Q: What is the target, and where does the binder sit on it?

A: It is a bacterial protein with a 2Fe-2S ferredoxin-type domain. The binder, a nanobody, is modelled against a patch of strands, loops and a little helix. All structures and binding effects here are inferred by computation, not observed.

Q: The target's sequence is MPNIIFIQPDKSEQHISVTSGTSVKDGAVDNSVVGIDANCGGSCACATCHIYIAPEWVGKIEGAEEEENDLLDSATNVQDNSRLSCQIVMTDAMDGLKVYVPVSA

The starting nanobody's is QVQLVESGGGLVQAGGSLRLSCAASGRTALIFAVGWFRQAPGKEREFVAAIDWIWGDTYYADSVKGRFTISRDNAKNTVYLQMNSLKPEDTAVYYCAAASGMLYDDITPSDFAYWGQGTQVTVSS

Modelled complex:
Amino acid sequence: MPNIIFIQPDKSEQHISVTSGTSVKDGAVDNSVVGIDANCGGSCACATCHIYIAPEWVGKIEGAEEEENDLLDSATNVQDNSRLSCQIVMTDAMDGLKVYVPVSA
Amino acid sequence: QVQLVESGGGLVQAGGSLRLSCAASGRTALIFAVGWFRQAPGKEREFVAAIDWIWGDTYYADSVKGRFTISRDNAKNTVYLQMNSLKPEDTAVYYCAAASGMLYDDITPSDFAYWGQGTQVTVSS
Repeated sequence: MPNIIFIQPDKSEQHISVTSGTSVKDGAVDNSVVGIDANCGGSCACATCHIYIAPEWVGKIEGAEEEENDLLDSATNVQDNSRLSCQIVMTDAMDGLKVYVPVSA
Repeated sequence: QVQLVESGGGLVQAGGSLRLSCAASGRTALIFAVGWFRQAPGKEREFVAAIDWIWGDTYYADSVKGRFTISRDNAKNTVYLQMNSLKPEDTAVYYCAAASGMLYDDITPSDFAYWGQGTQVTVSS
């Protein structure tokens, strides 16, 4: 089971194991990760699942599709490493994926 | 992979102000934080200030707290260092640097993978 590492603004870490095929958003919601919400139910309809990919993982995962990029344009504090966590599906090759959780508004 | 270009250095009288800029380009998704270091002749490069690219947390050396302010403009991939109440002791070459990992309280040059060419700041008495 691949692991996801969520880094909070206070720099605390949450290490969460998920089955392959689980989205980063679902792993976060199922484990009560603060700052990642299920408001849009996993559809690519809002930016409440915004996260940042750790620099060492940029280029190791598939980039955002056009629809995701359109939604990210409306998100707050978008950076070059921003993604929507609902659009990132974990595979065994992604074990140890590190993401940063945005500051809650 | 990441290029950093400093600007805004110059000569100023003690008590004056300067604003340094650092423009980042290239693979900016690799940046976690941008900071400033300075080096006076015959001395080691020392930490001045940093700001992270993700959460906006700021870090200052004790010698500049209350006088210097670091900020960033996400739209321009640019970091600014506003230097107020300048002292002759602030005279140095100022280097912009970028880190690919999280910063903690003990910030050193080894935390930074990418460096600019430096800009001279001279504070006359």

With residues numbered sequentially rather than by an antibody scheme, that design is the first reference. Its CDR3 residue Ser100 grazes the target's Pro55 and Glu56. True or false: S100D makes it a weaker binder.

A: False; predicted binding barely shifts. Asp100 only brushes Pro55, so this peripheral position seems to tolerate a small acid. The reference stays.

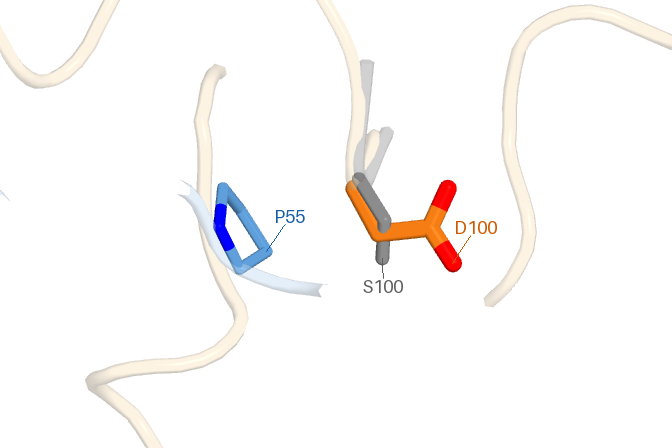
S100D beside the target's Pro55, with the old side chain gray, the new one orange and target residues blue. In every panel, a dashed line is a polar contact in that particular model; the text counts only contacts that most of the models share.

Q: The binder's Tyr59, in CDR2, hydrogen-bonds to the target's Lys11. Were it to carry Y59Q/S100W, also replacing that peripheral serine, how would it fare?

A: Likely far worse than the reference. No reliable pose emerges. Tryptophan may crowd the edge near Pro55, but the two mutations cannot be judged separately.

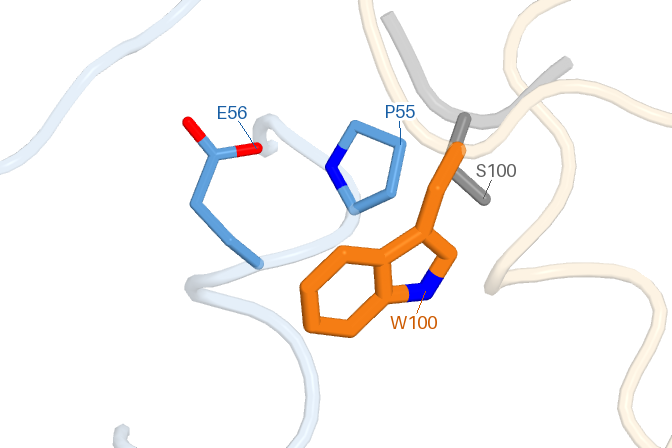
S100W near the target's Pro55 and Glu56.

Q: Ile54, in CDR2, rests against the target's Tyr52 and Tyr100. Classify I54L as affinity-enhancing, affinity-reducing or neutral.

A: Strongly affinity-reducing, by prediction, with no dependable placement on the target. Leucine is similarly large and hydrophobic, so the difference probably lies in shape.

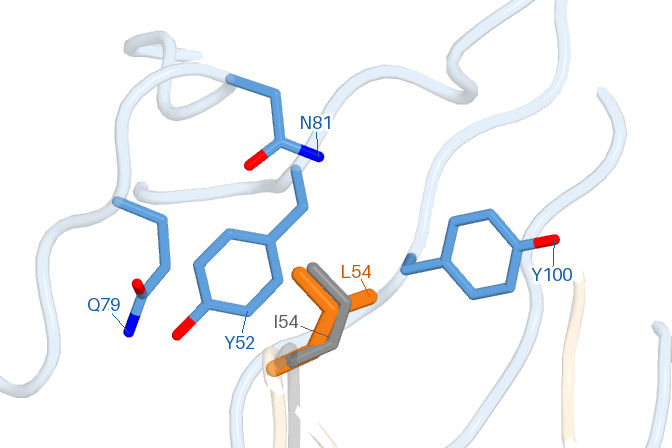
I54L among the target's Tyr52, Gln79, Asn81 and Tyr100.

Q: Phe32, in CDR1, lies against the target's Tyr100. How does F32Y compare with the reference?

A: It is predicted to fare about equally. Tyr32 keeps that contact, reaches Pro55 and hydrogen-bonds to Glu56, while the binder's Ile54 gains a backbone bond to Gln79. However, its Thr28 and Ala29 let go of Asp80, and Ala29 of Val58, so gains and losses may cancel. The mutation is not kept.

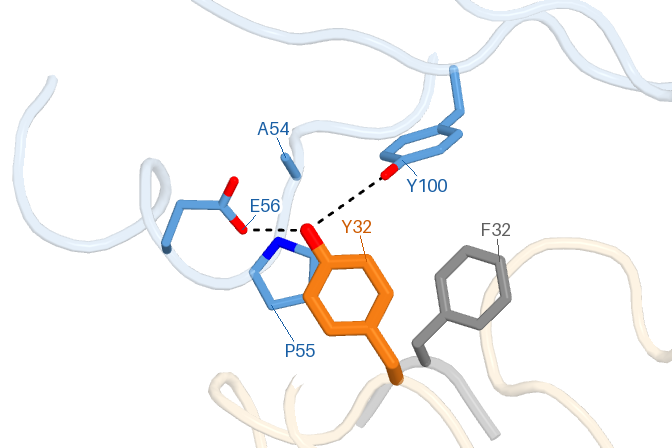
F32Y with the target's Ala54, Pro55, Glu56 and Tyr100.

Q: Thr28, in CDR1, hydrogen-bonds to the target's Asp80, and Ser100 skims Pro55 and Glu56. True or false: T28D/S100D weakens binding.

A: True, it is predicted to be weaker, and its pose is uncertain. Since S100D alone was neutral, suspicion falls on Asp28, which would face the like charge of Asp80.

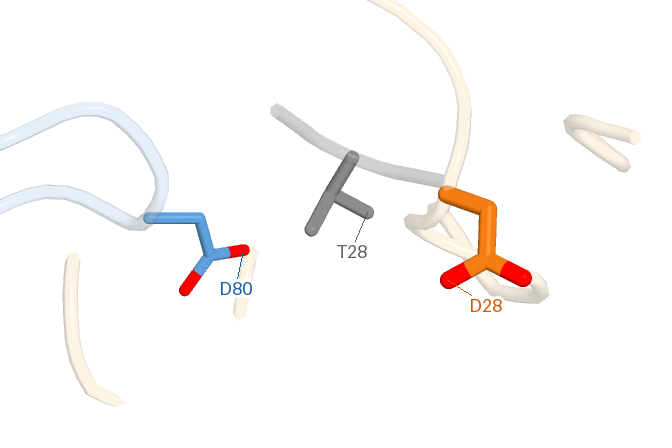
T28D near the target's Asp80, with the variant overlaid on the earlier design's pose.

Q: Were the binder to carry Y59A, removing the tyrosine that bonds to the target's Lys11, how would it do?

A: Likely on par with the reference, which stays. Ala59 makes no lasting contact, and the binder's Trp53 loses a hydrogen bond to Gln79. Neither lost bond appears essential.

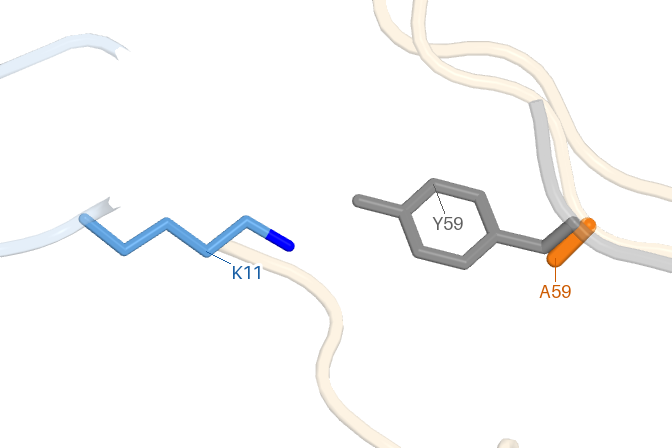
Y59A near the target's Lys11.

Q: Leu30, in CDR1, just reaches the target's Pro55. Is L30E enhancing, reducing or neutral for affinity?

A: It is computed to reduce affinity, and no convincing pose is found. The target carries Glu56 and Asp80 around this loop, so added negative charge may be unwelcome.

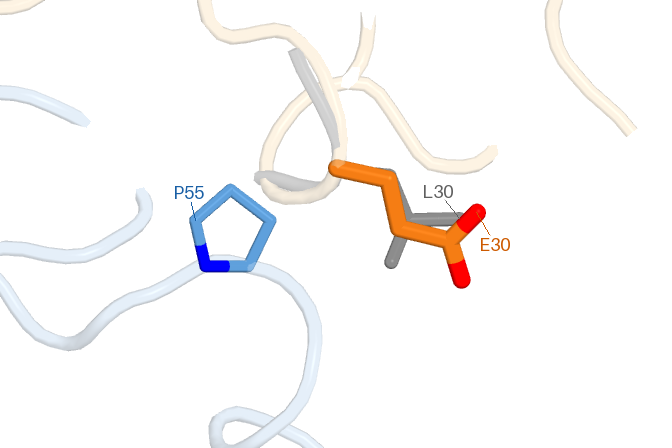
L30E beside the target's Pro55.

Q: The binder's neighbouring Ile31 also brushes Pro55, as does Ser100. How does I31K/S100G fare?

A: Far worse in the prediction, without a settled pose. Lysine could disturb CDR1's packing, or glycine could loosen CDR3; such slight original contacts do not explain the drop.

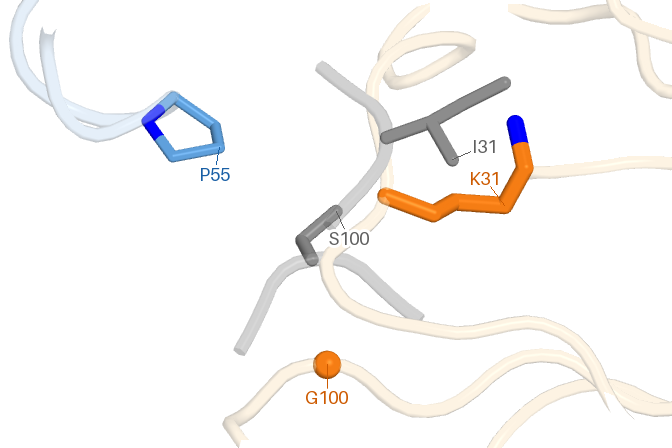
I31K/S100G near the target's Pro55.

Q: Trp55, in CDR2, contacts the target's Ile7, Gln8, Pro9, Lys11, Tyr100 and Val103, and hydrogen-bonds to the Val101 backbone. Ile31 only skims Pro55. True or false: I31W/W55L makes a weaker binder.

A: True, it is predicted to be much weaker, with no trustworthy pose. Leucine offers neither the broad ring nor its hydrogen-bonding NH, a plausible cause, though bulk at position 31 may contribute.

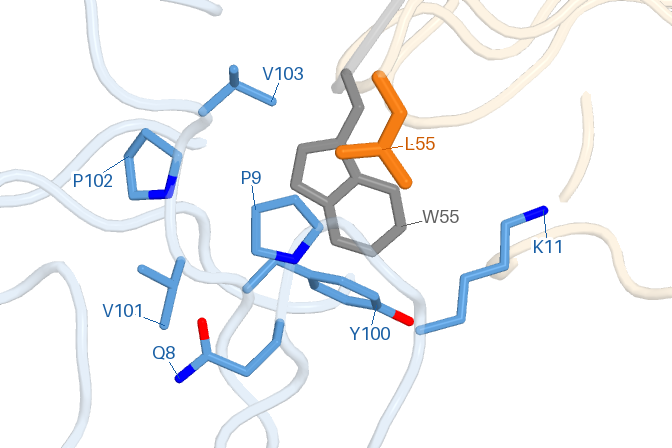
W55L amid the target's Gln8, Pro9, Lys11 and Tyr100 through Val103.

Q: Gly56, in CDR2, makes no consistent contact with the target. How would a binder carrying G56L fare?

A: Likely better, and it becomes the reference. Leu56 only grazes the target's Asn77, but the framework's Arg72 gains a hydrogen bond to Gln79. The benefit may be indirect, with a less flexible CDR2 seating the binder better.

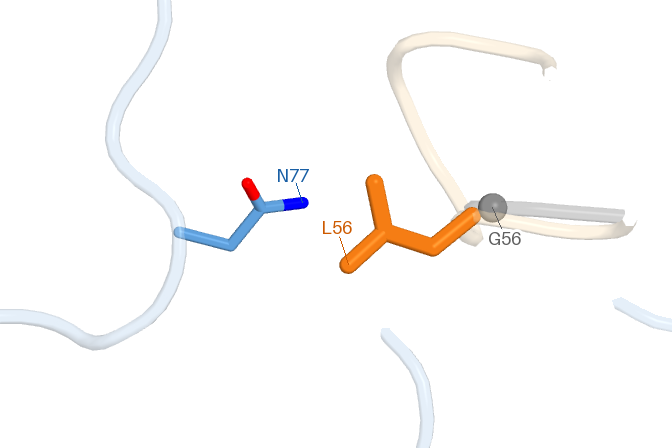
G56L beside the target's Asn77.

Q: The binder's Ile54 now has a backbone bond to the target's Asn77 alongside its two tyrosine contacts, and Trp55 still spreads from Ile7 and Pro9 to Val103. How would you classify I54R/W55G?

A: As sharply affinity-reducing in the model, which cannot place it with confidence. Putting a charge against the tyrosines and deleting the tryptophan ring could each undermine the hydrophobic centre of the interface.

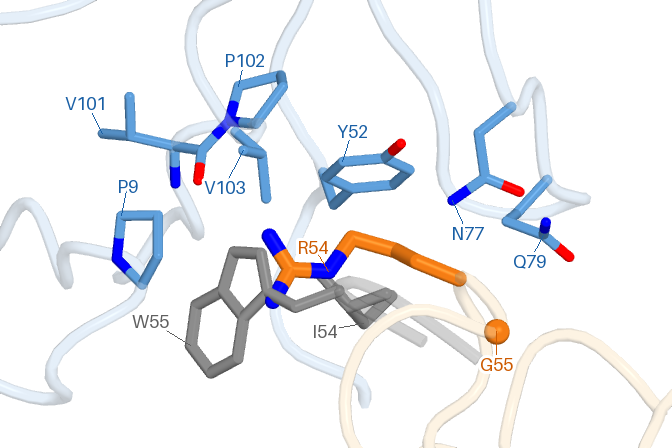
I54R/W55G overlaid on the earlier design's pose, near the target's Pro9, Tyr52, Asn77, Gln79 and Val101 through Val103.

Q: Trp53, in CDR2, bonds through its backbone to the target's Gln79. Could you briefly describe how W53L fares?

A: It is predicted to fare better, and joins G56L in the reference. The Leu53 backbone bonds to Asn77 instead, and the binder's Arg72 loses its bond to Gln79. The contacts do not explain the gain, though a smaller side chain might let the loop settle more comfortably.

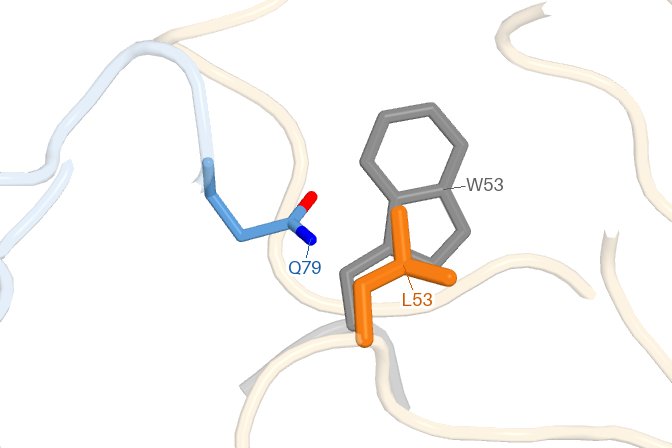
W53L near the target's Gln79.

Q: In this reference, Ile54 still meets the target's Tyr52, Tyr100 and Asn77. True or false: I54L weakens binding in this setting.

A: True, predicted binding is again far weaker. This time Leu54 retains all three contacts. Elsewhere, the binder's Phe32 gains Ala54 and Pro55, while its Ala29 loses Val58 and its Met102 loses Ile7. Leucine's shape may shift the fit, but these changes hardly account for so large a drop.

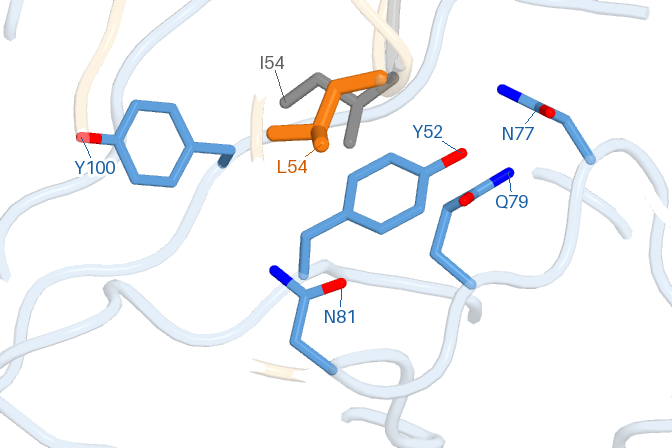
I54L with the target's Tyr52, Asn77, Gln79, Asn81 and Tyr100.

Q: Met102, in CDR3, nestles against the target's Ile7, Lys11 and Tyr100. Were the binder to carry M102R, how would it compare?

A: Likely worse than the reference. Arg102 forms a salt bridge with Glu13 and bonds to the Lys11 backbone, and the binder's Asp57 pairs with Lys11. But the nonpolar packing is gone, and the binder's Tyr59, Leu103 and Tyr104 all lose Lys11. Exposed salt bridges probably cannot repay those losses.

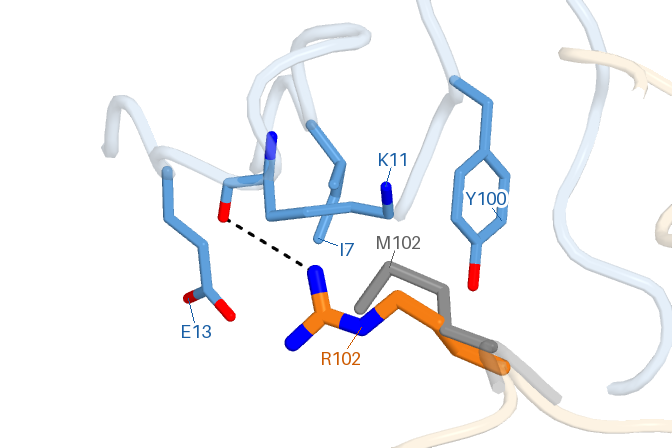
M102R with the target's Ile7, Lys11, Glu13 and Tyr100.

Q: How would you classify I54F, which replaces the isoleucine lying against the target's Tyr52 and Tyr100?

A: Neutral, by prediction, so isoleucine stays. Phe54 keeps the old contacts and reaches Gln79 and Asn81. The binder's Leu53 gains a backbone bond to Gln79, while its Ala29 loses Asn81. There is evidently room for a flat ring, suggesting that leucine's trouble is shape rather than size.

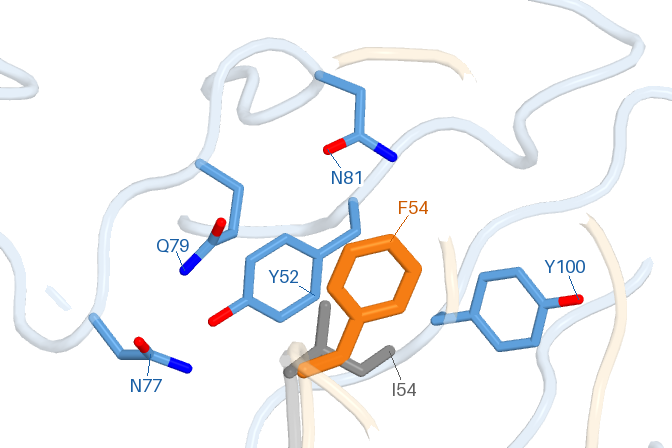
I54F among the target's Tyr52, Asn77, Gln79, Asn81 and Tyr100.

Q: The binder's Phe32 and Met102 both touch the target's Tyr100, with Met102 also on Ile7 and Lys11. How does F32M/M102L fare?

A: It is expected to fare better, and both mutations enter the reference. Met32 spans Pro55 and Tyr100, while Leu102 holds Lys11 and Tyr100 but not Ile7. These nonpolar chains may fit around the tyrosine more snugly, though neither can be credited alone.

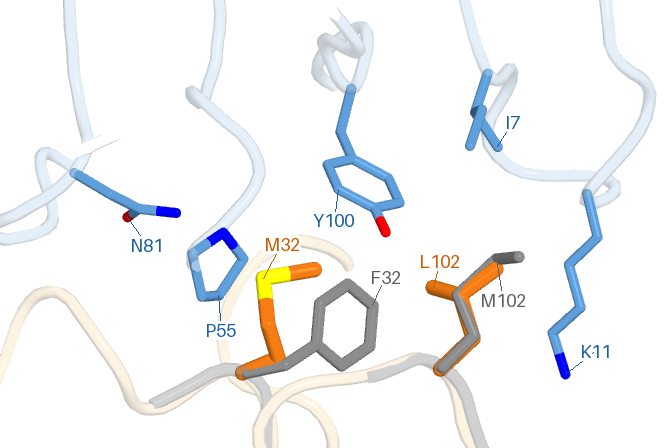
F32M/M102L with the target's Ile7, Lys11, Pro55, Asn81 and Tyr100.

Q: Ala29, in CDR1, tucks against the target's Val58, Asp80 and Asn81. True or false: A29K makes a weaker binder.

A: True, it is predicted to be far weaker. Lys29 keeps Val58 and Asp80, but forms no salt bridge and loses Asn81. The binder's Ile54 leaves Tyr100, its Arg72 trades Asn77 for Gln79, and Gln79 gains a bond from Leu53 while losing one from the framework's Asn74. The long chain probably pushes the binder out of position.

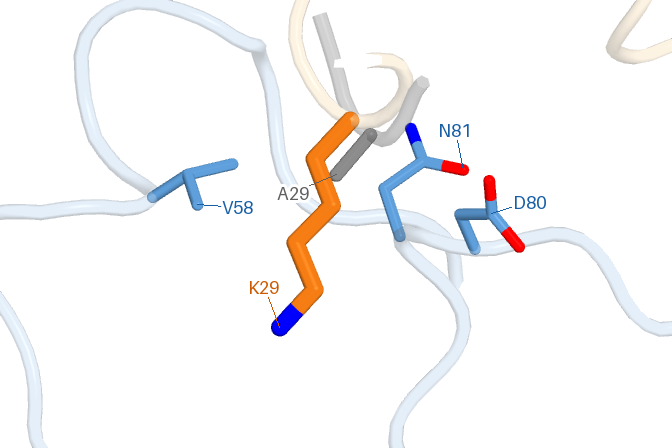
A29K against the target's Val58, Asp80 and Asn81.

Q: Which design is best overall?

A: The one carrying F32M/W53L/G56L/M102L, predicted to bind far better than the start, with a confidently modelled interface.

Its sequence is QVQLVESGGGLVQAGGSLRLSCAASGRTALIMAVGWFRQAPGKEREFVAAIDLIWLDTYYADSVKGRFTISRDNAKNTVYLQMNSLKPEDTAVYYCAAASGLLYDDITPSDFAYWGQGTQVTVSS

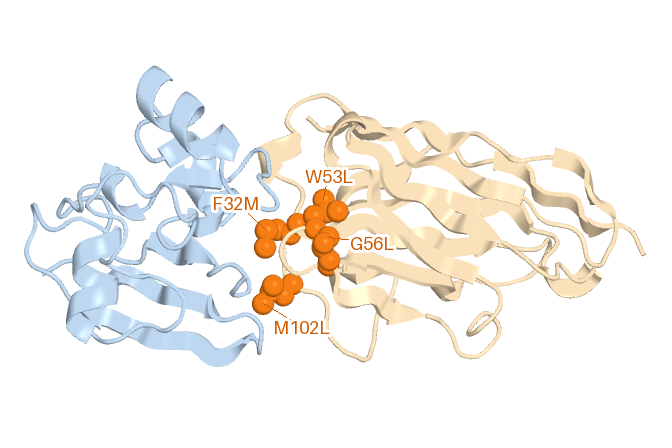
The final complex, with the target pale blue, the binder pale orange and side chains that differ from the start as orange spheres.

Q: What does this target want from a binder?

A: The predictions favor a hydrophobic centre around the target's Tyr100. Binder position 54 suits isoleucine or phenylalanine, and methionine at 32 works together with leucine at 102. Trp55 covers the target's Ile7 through Pro9 and bonds to the Val101 backbone; both variants replacing it fare badly, although each carries a second mutation. Leucines at 53 and 56 are favored near Asn77.

Around that centre, the favored design keeps a small Ala29 and an uncharged Thr28 beside the target's Asp80. Its framework Arg72 and Asn74 bond to the target's loop from Asn77 to Gln79, and its Leu103 and Tyr104 meet Lys11. Tyr59 appears dispensable.

The predictions argue against leucine at 54, lysine at 29, arginine at 102, and acids at 30 and probably 28. Extra polar contacts seem to bring little when they cost close packing.